# Reading a nanobody interface on a VRR-NUC domain

A tryptophan on one strand of the target sits where the binder lands, its broad ring in reach of several binder side chains. Around it lie a valine-rich strand, a loop carrying a tyrosine, and a patch of phenylalanines and leucines. How should a binder dress its own surface to match?

The target is a VRR-NUC domain-containing protein from Candidatus Marsarchaeota. The binder is a nanobody, a single antibody domain that reaches its target mainly through three loops, CDR1 to CDR3, on a framework. Structures and outcomes alike are computed, not measured: each effect comes from comparing how a structure prediction model rates the interfaces. Whether any of these designs really binds is unknown.

Target sequence: MSNYTKGRAREYRVKKKLEEEGALWVVRSYGSHGLFDLTAVFPDGTRLIQVKKDYMSPKERRKLEAFARRLRAKNISVEVWFTSPRLRVERFRGSP

Starting nanobody sequence: EVQLVESGGGLVQAGGSLRLSCVASGITVEDHMYAWYRQPPGNERDWVATIYVSRITTADSVKGRFTVSRDNAKNTLYLQMNSLEPEDTATYYCWDVSNYIWGQGTLVTVSS

Backbone model:
């Protein structure tokens, strides 16, 4: 199974979980230079989501942290979802 | 490069109405997810509404009073604000969620 196909399967798994959590819709983010894989719209806001297997490089983490600091708005959350060994979420709201 | 320009803000009495516009350049509005946010004085930006293709969702605090629409031929999104209250006073921002780009904002002041 290609890395692209495995990545799509991980995204689909996360999409289904978001729908179970109450997302109104979940869409794939566009662009090869996009910072996020999925955008989820909830009744109370938006989640911007990057999907990873089990690892995020320090460089990529710093990009998300910087983005989250600029975006510190109510009802937007920046999230990384790791799918292995089990589904786990890290949220970057800005403040510790 | 994508640019968003909001307009239509101003001073209005409570109970009044305003229509905000957000003109997008360099892209087709239809293909992107857009949102309206507002920032009350001294506070964080707060979500108002999101539009994606034909799908619209609106925050409970403004449901029934604010309506989102768009005109794809003009690459313009609208926020119709009715029954305005003083707590609606804020700078209103249009956000291209797909490109992570904010407009400059337009100020709405609602006087009692």
């Amino acid at each position: 199974m290609s890395n692209y196909t495995k990545g799509r399967a991980r995204e689909y798994r996360v999409k289904k979980k978001l729908e179970e959590e109450g997302a109104l819709w979940v869409v794939r983010s566009y662009g090869s230079h996009g910072l996020f894989d999925l955008t989820a719209v909830f009744p109370d806001g938006t989640r911007l989501i990057q999907v990873k297997k089990d690892y995020m490089s320090p460089k990529e983490r710093r990009k998300l942290e910087a983005f989250a600091r600029r975006l510190r708005a109510k009802n937007i959350s920046v999230e990384v979802w790791f799918t292995s060994p089990r589904l786990r979420v890290e949220r970057f709201r800005g403040s510790p | 490069e994508v640019q968003l320009v909001e307009s239509g803000g101003g001073l209005v009495q409570a109970g009044g109405s305003l229509r905000l516009s957000c003109v997008a350049s360099g892209i087709t509005v239809e293909d992107h997810m857009y949102a309206w946010y507002r920032q009350p004085p001294g506070n964080e930006r707060d979500w108002v509404a999101t539009i994606y293709v034909s799908r619209i969702t609106t925050a409970d605090s403004v449901k029934g009073r604010f309506t989102v629409s768009r005109d794809n031929a003009k690459n313009t999104l609208y926020l119709q604000m009715n029954s305005l209250e003083p707590e609606d006073t804020a700078t209103y921002y249009c956000w291209d969620v797909s490109n992570y780009i904010w407009g400059q904002g337009t100020l709405v002041t609602v006087s009692s």

Residues are numbered sequentially along each chain as shown. The tryptophan is the target's Trp25. In the starting model, the binder's Met33 lies against target Trp25, Val27, Thr39 and Val41, while the binder's Asp46 forms a salt bridge with target Lys74. This starting design is the first baseline. Each mutant is compared with the baseline of the moment, and a mutant that ranks better becomes the next one.

## The phenylalanine patch and the Leu48–Ile76 surface

What happens with two swaps at once, tyrosine in place of Met33 in CDR1 and glutamate in place of Tyr100 in CDR3?

Result: The double mutant ranks far worse, and the baseline stays as it was. In the baseline, binder Met33 packs against target Trp25, Val27, Thr39 and Val41. Binder Tyr100 lies on target Phe36 and Phe67, and its side chain hydrogen-bonds to the backbone of Phe36. Neither new side chain is placed with confidence, so their contacts can't be read. Glutamate probably suits the phenylalanines poorly, being charged and lacking a ring, but the two swaps came together and the loss can't be divided between them.

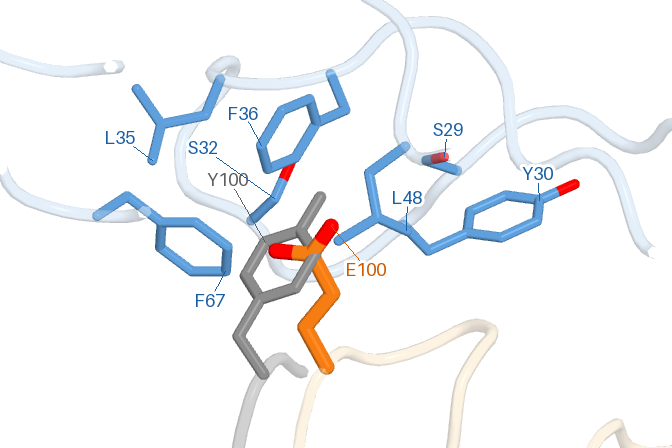
Glutamate in place of Tyr100, with the old side chain gray, the new one orange and target residues blue, including Phe36, Leu48 and Phe67. Dashes in these pictures mark polar contacts in a single prediction; the discussion ignores those that don't recur across predictions.

Now take a single swap in CDR3: arginine in place of Trp95. How does it fare?

Result: This mutant is predicted to impair binding severely, and it is not carried forward. Binder Trp95 rests on target Leu48 and Ile76, both nonpolar. The model gives arginine no reliable position there. A likely reason is that a positive charge gains little from a greasy surface that a large aromatic ring can cover.

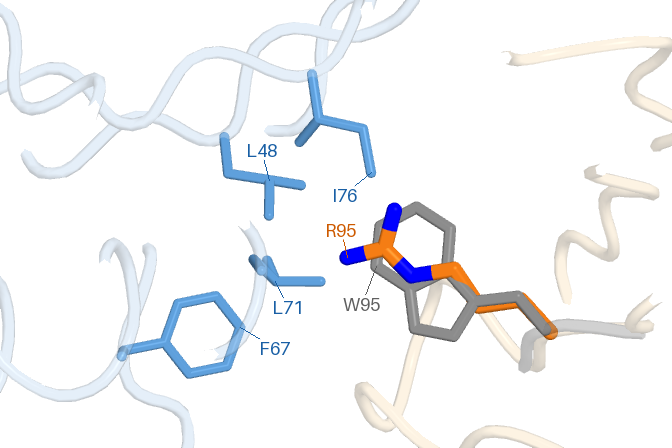
Arginine in place of Trp95, laid onto the baseline's pose, with target Leu48, Phe67, Leu71 and Ile76.

## The Trp25–Val27 strand and the Tyr30 loop

Position 52 lies in CDR2. What does histidine in place of Tyr52 do?

Result: The mutant comes out ahead in the prediction and becomes the new baseline, so His52 is carried forward. Tyr52 touched only target Val27; His52 lies against both Trp25 and Val27. Nearby, the binder's Asp31 now packs on target Tyr30 and hydrogen-bonds to it. Histidine is smaller than tyrosine but still aromatic, which may let it share the space beside the target's tryptophan and valine.

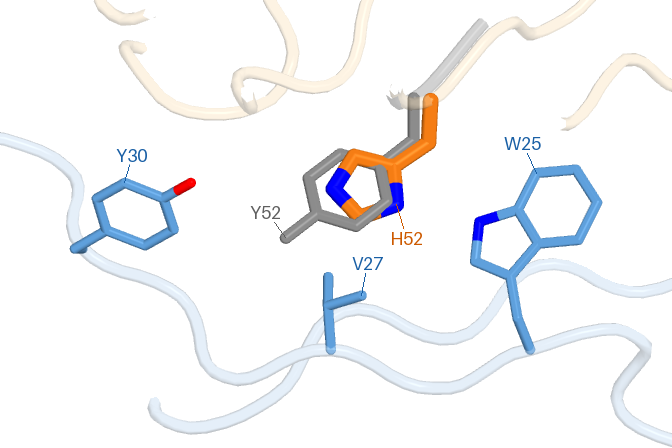
Histidine in place of Tyr52, with target Trp25, Val27 and Tyr30.

Two swaps are now made together on that baseline: tyrosine in place of Asp31 in CDR1, and asparagine in place of Val97 in CDR3. Do they help or hurt?

Result: The pair is predicted to improve binding, and both swaps join the baseline. At position 31 contacts are lost: Asp31 packed on target Tyr30 and hydrogen-bonded to it, whereas Tyr31 holds no steady contact with the target. At position 97 one is gained: valine only grazed target Thr39, Thr46 and Leu48, while Asn97 hydrogen-bonds to Thr39. The binder's Trp102 also comes to rest on target Ala73. A polar asparagine plausibly suits a threonine better than valine does, yet this mutant alone cannot say which swap brought the gain.

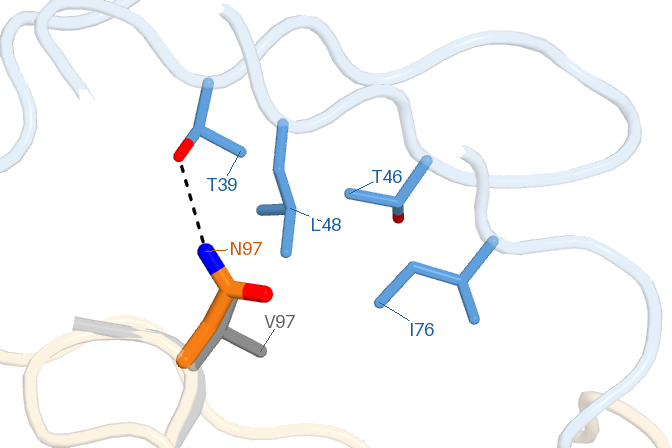
Asparagine in place of Val97, with target Thr39, Thr46, Leu48 and Ile76.

Does the new residue at position 31 matter in itself? Try serine in place of Tyr31.

Result: The mutant ranks level with the baseline, which keeps Tyr31. Neither side chain makes a steady contact with the target, so the lack of any real change is unsurprising. It shows that tyrosine and serine are about equal here in the model. It doesn't show what removing the original aspartate did.

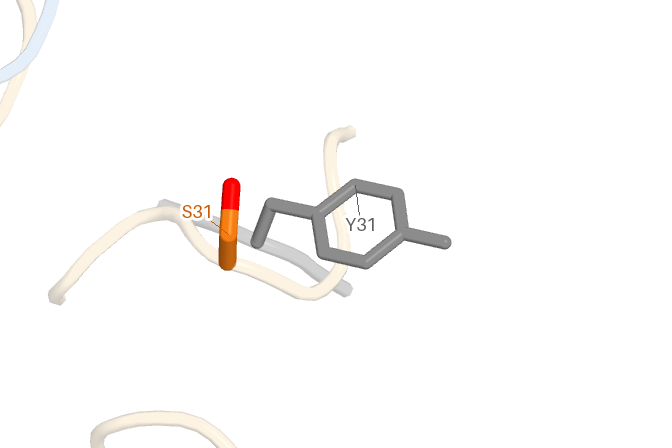
Serine in place of Tyr31, where no target residue is close enough to be drawn.

## CDR2 beside Trp25, and Tyr100 again

Position 57 is at the far end of CDR2. What follows from aspartate in place of Thr57?

Result: Binding is predicted to diminish greatly, and Thr57 stays. The contacts alone would not have forecast this. Thr57 packs on target Leu24 and Trp25; Asp57 keeps both and adds Pro43, while binder Met33 also reaches Trp25. The likeliest objection is the charge: aspartate brings a negative charge to a mostly nonpolar spot, with no charged partner among its contacts.

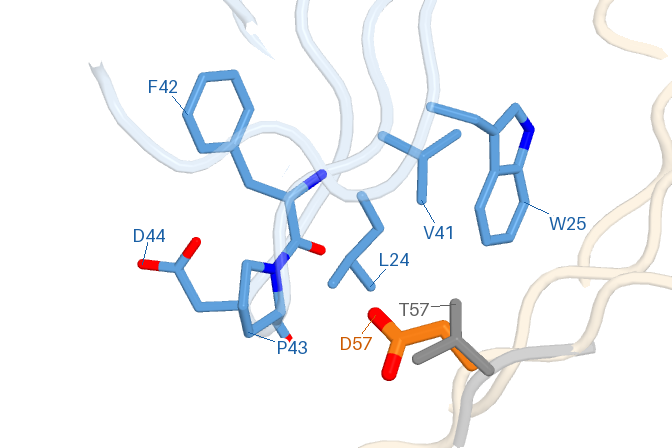
Aspartate in place of Thr57, with target Leu24, Trp25, Val41, Phe42, Pro43 and Asp44.

What if position 100 in CDR3 has no side chain to speak of, with glycine in place of Tyr100?

Result: The mutant falls far behind in the prediction, and Tyr100 is kept. In this baseline Tyr100 packs on target Phe36 and Phe67; Gly100 merely brushes Phe67. Other contacts shift too. Binder Met33 trades target Val41 for Trp25, binder Asp46 and Thr57 gain hydrogen bonds to target Asn75 and Trp25, and binder Trp47 loses its contacts with Asn75. These gains do not make up the deficit, which probably reflects the loss of a large aromatic side chain from the phenylalanine patch.

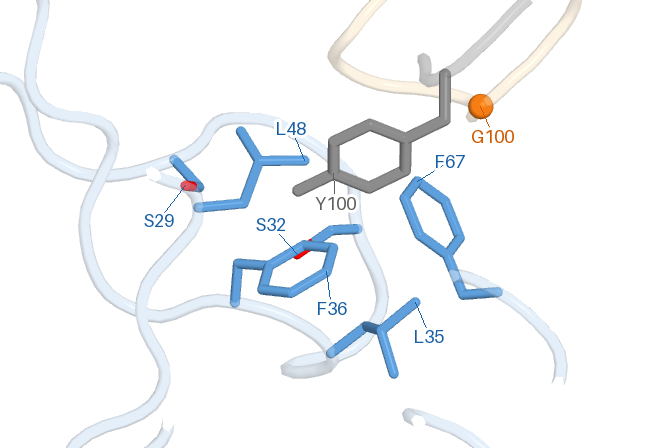
Glycine in place of Tyr100, with target Ser29, Ser32, Leu35, Phe36, Leu48 and Phe67.

Position 56 sits in CDR2 between two residues that touch Trp25. What does leucine in place of Ile56 change?

Result: Essentially nothing; the mutant and the baseline rank about equal, and isoleucine stays. Each side chain makes only fleeting contact with target Trp25. The two are also alike in size and greasiness, so a similar ranking makes sense.

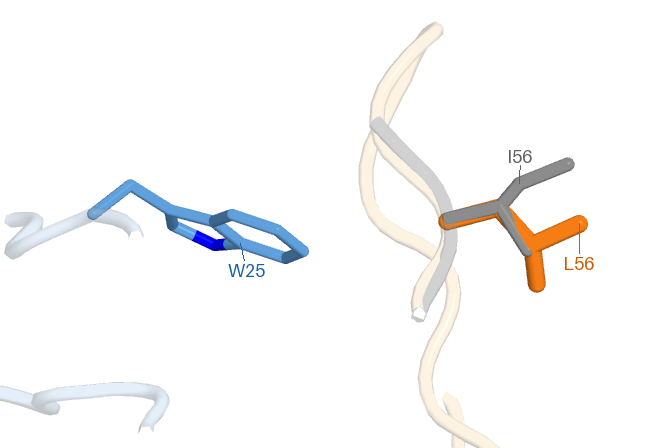
Leucine in place of Ile56, with target Trp25.

## CDR3 over Thr39 and the Gly31 loop

Return to position 97 in CDR3, now asparagine. How does lysine in place of Asn97 rank?

Result: It ranks far worse, so Asn97 remains. The asparagine hydrogen-bonds to target Thr39, whereas the model can't settle on a position for lysine. A longer, positively charged side chain is probably a poor stand-in for a compact, neutral one at this spot.

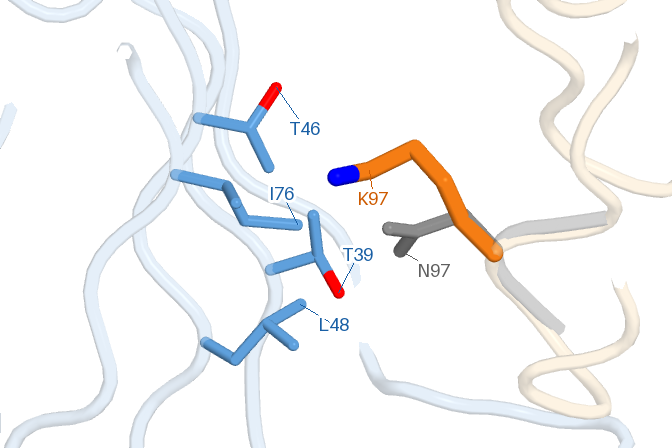
Lysine in place of Asn97, laid onto the baseline's pose, with target Thr39, Thr46, Leu48 and Ile76.

What of the neighboring residue, with lysine in place of Ser98?

Result: This mutant is predicted to boost binding, and Lys98 enters the baseline. The contacts do not clearly explain why. Ser98 shared a backbone-to-backbone hydrogen bond with target Gly31; Lys98 only skims target Tyr30 and Gly31. Elsewhere, binder Met33 gains packing on target Val27 and binder Asp46 a hydrogen bond to Asn75, while binder Trp47 gives up its backbone hydrogen bond to Asn75 and its packing there.

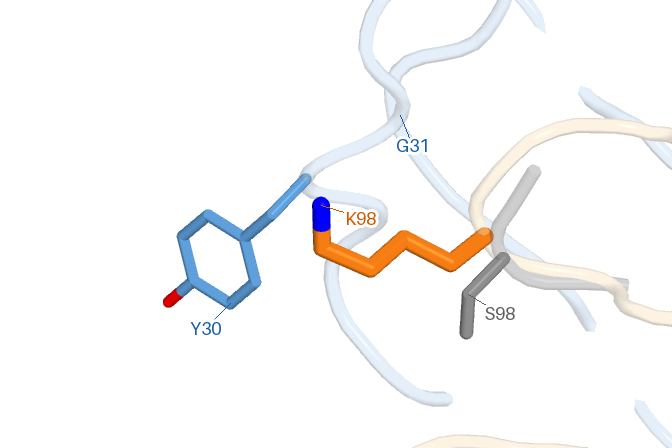
Lysine in place of Ser98, with target Tyr30 and Gly31.

If a charged residue is one test of position 97, a greasy one is another. What does leucine in place of Asn97 do?

Result: Predicted binding is impaired by a wide margin, and the asparagine is retained. Leu97 lightly touches target Thr39, Thr46 and Leu48 but has no hydrogen bond to Thr39. Around it, binder Asp46 loses its hydrogen bond to target Asn75, and binder Trp102 lets go of Leu71 and Ala73. Binder Arg45 gains a backbone-to-backbone hydrogen bond with target Arg72, and binder Tyr100 picks up Leu48. The simplest inference is that a nonpolar side chain can't replace asparagine's polar link to the threonine.

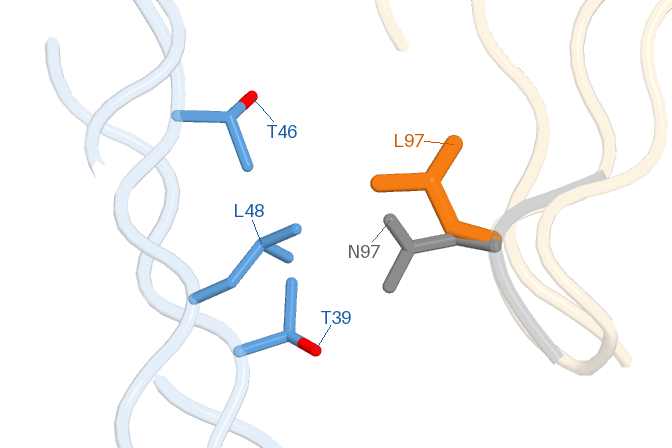
Leucine in place of Asn97, with target Thr39, Thr46 and Leu48.

## Val27, Phe36 and Trp25 revisited

Does the side chain at position 52 in CDR2 carry weight? Put glycine in place of His52.

Result: The mutant lands far behind the baseline in the prediction, and His52 stays. Histidine packs on target Val27; glycine just grazes Trp25. The surroundings lean toward that tryptophan: binder Met33 and Thr50 pack on it, though Met33 leaves Val41, and binder Arg55 hydrogen-bonds to the backbone of target Leu24. That rearrangement does not rescue the ranking, presumably because glycine has no ring to set against the valine.

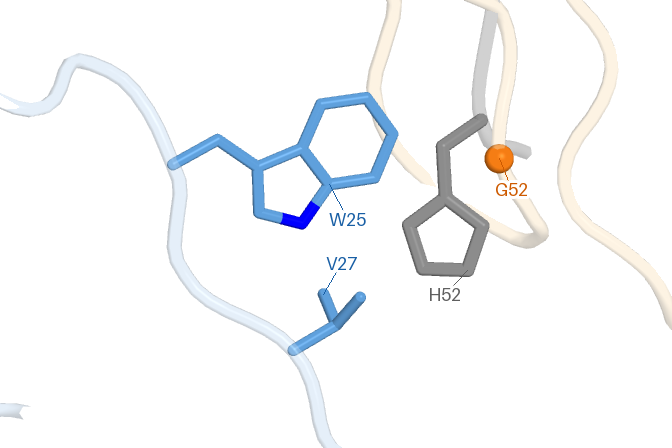
Glycine in place of His52, with target Trp25 and Val27.

Position 100 in CDR3 can also be probed with a different ring. What does histidine in place of Tyr100 give?

Result: It is predicted to weaken binding greatly, and Tyr100 holds its place. Tyr100 now packs on target Leu35, Phe36 and Phe67; His100 keeps the two phenylalanines and loses Leu35. Histidine's ring is smaller and more polar than tyrosine's, which may suit this greasy patch less well, although one lost contact is a thin explanation for so large a drop.

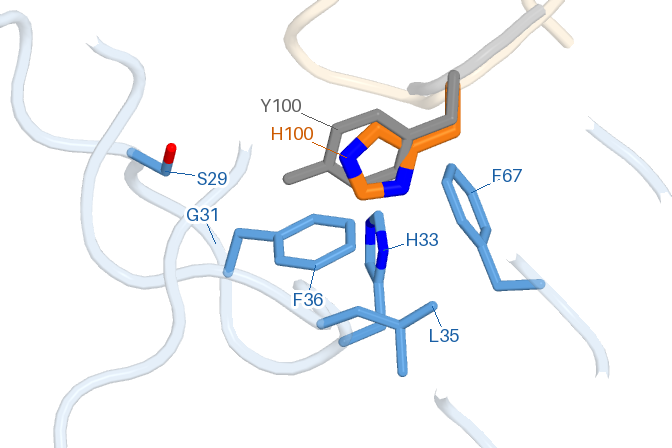
Histidine in place of Tyr100, with target Ser29, Gly31, His33, Leu35, Phe36 and Phe67.

And a greasy side chain with no ring, isoleucine in place of Tyr100?

Result: Again the mutant ranks far worse, and the tyrosine is kept. Ile100 makes the same contacts as histidine did, with target Phe36 and Phe67 but not Leu35. Isoleucine is nonpolar, so greasiness alone seems not to be enough; it lacks tyrosine's aromatic ring and its hydroxyl.

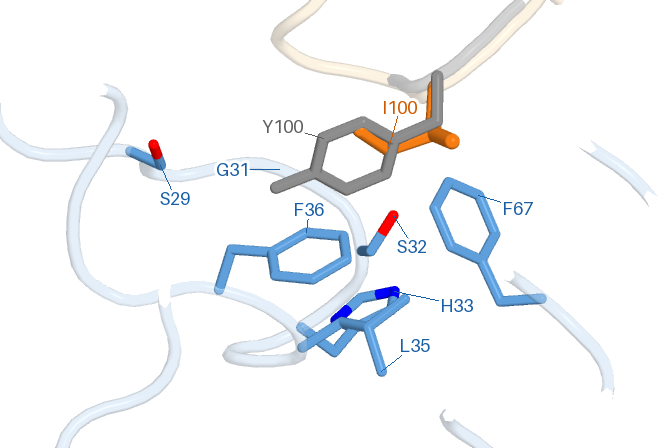
Isoleucine in place of Tyr100, with target Ser29, Gly31, Ser32, His33, Leu35, Phe36 and Phe67.

Met33 in CDR1 has so far been swapped only alongside another residue. Taken alone, how does tryptophan in place of Met33 rank?

Result: Far worse, so methionine remains. Met33 packs on target Val27, Thr39 and Val41, and the model finds no dependable placement for tryptophan. Its much greater bulk is the probable difficulty, since methionine is slim and flexible.

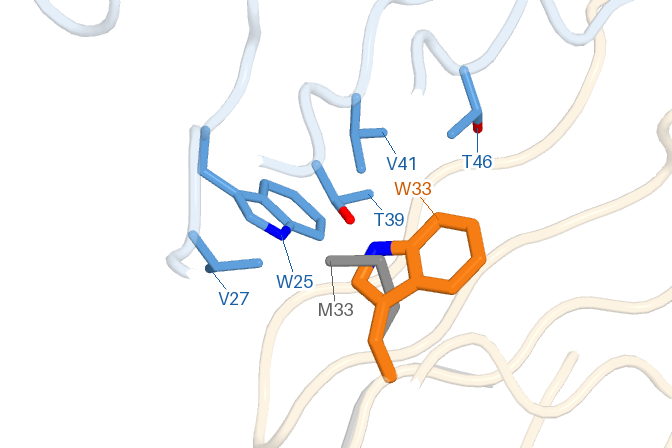
Tryptophan in place of Met33, with target Trp25, Val27, Thr39, Val41 and Thr46.

Finally for CDR2, what does serine in place of Arg55 do?

Result: The prediction puts this mutant far behind, and Arg55 is kept. Both arginine and serine pack on target Trp25, so the listed contacts don't account for the fall. Serine is shorter and uncharged, and arginine's greater reach may matter, but that is only a guess.

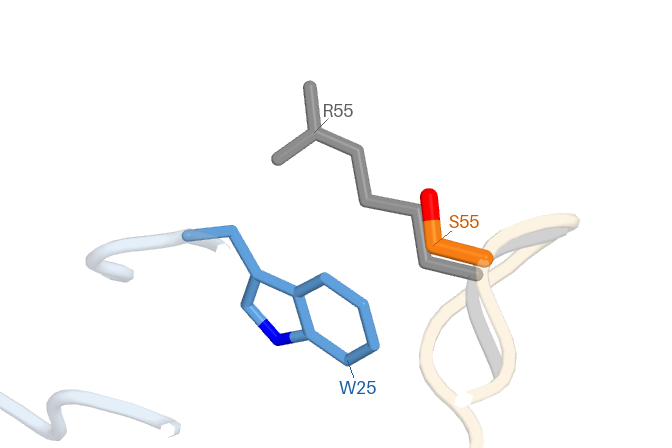
Serine in place of Arg55, with target Trp25.

## The best design as a whole

The best design is the baseline that took in lysine at position 98. It differs from the start by four swaps: tyrosine in place of Asp31, histidine in place of Tyr52, asparagine in place of Val97 and lysine in place of Ser98. It ranks far better than the starting design, and its predicted interface is confident.

Best nanobody sequence: EVQLVESGGGLVQAGGSLRLSCVASGITVEYHMYAWYRQPPGNERDWVATIHVSRITTADSVKGRFTVSRDNAKNTLYLQMNSLEPEDTATYYCWDNKNYIWGQGTLVTVSS

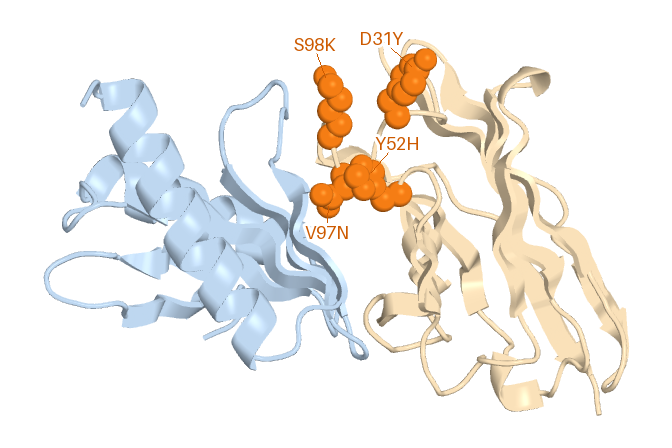
The whole final complex, with the target pale blue, the binder pale orange and the side chains that differ from the start shown as orange spheres.

## What this target wants from a binder

The predictions favor a tyrosine at binder position 100, facing target Leu35, Phe36 and Phe67. Glycine, histidine and isoleucine each rank far worse there, as does glutamate when paired with a swap at Met33. Neither a ring alone nor greasiness alone does the job.

At position 95 they favor a large aromatic residue, tryptophan, over nonpolar target residues such as Ile76; avoid arginine. At position 33 they favor methionine against Val27, Thr39 and Val41. Tryptophan is heavily disfavored, and tyrosine fared badly too, though only in a pair.

Position 97 calls for a compact polar side chain. Asparagine hydrogen-bonds to target Thr39, and both lysine and leucine are much worse replacements. Its own arrival coincided with the swap at position 31, so the size of its contribution remains open. At position 31 itself, tyrosine and serine are interchangeable.

In CDR2, histidine at position 52 is favored over tyrosine and strongly over glycine. Near target Trp25, keep threonine rather than aspartate at position 57, and arginine rather than serine at position 55, though the contacts don't explain the latter. Position 56 accepts isoleucine or leucine. Lysine is favored over serine at position 98, for reasons the contacts leave unclear.

The framework also contributes to the model, notably through the salt bridge between binder Asp46 and target Lys74. No swap tested those framework positions, so keeping them is a sensible precaution, not a demonstrated need.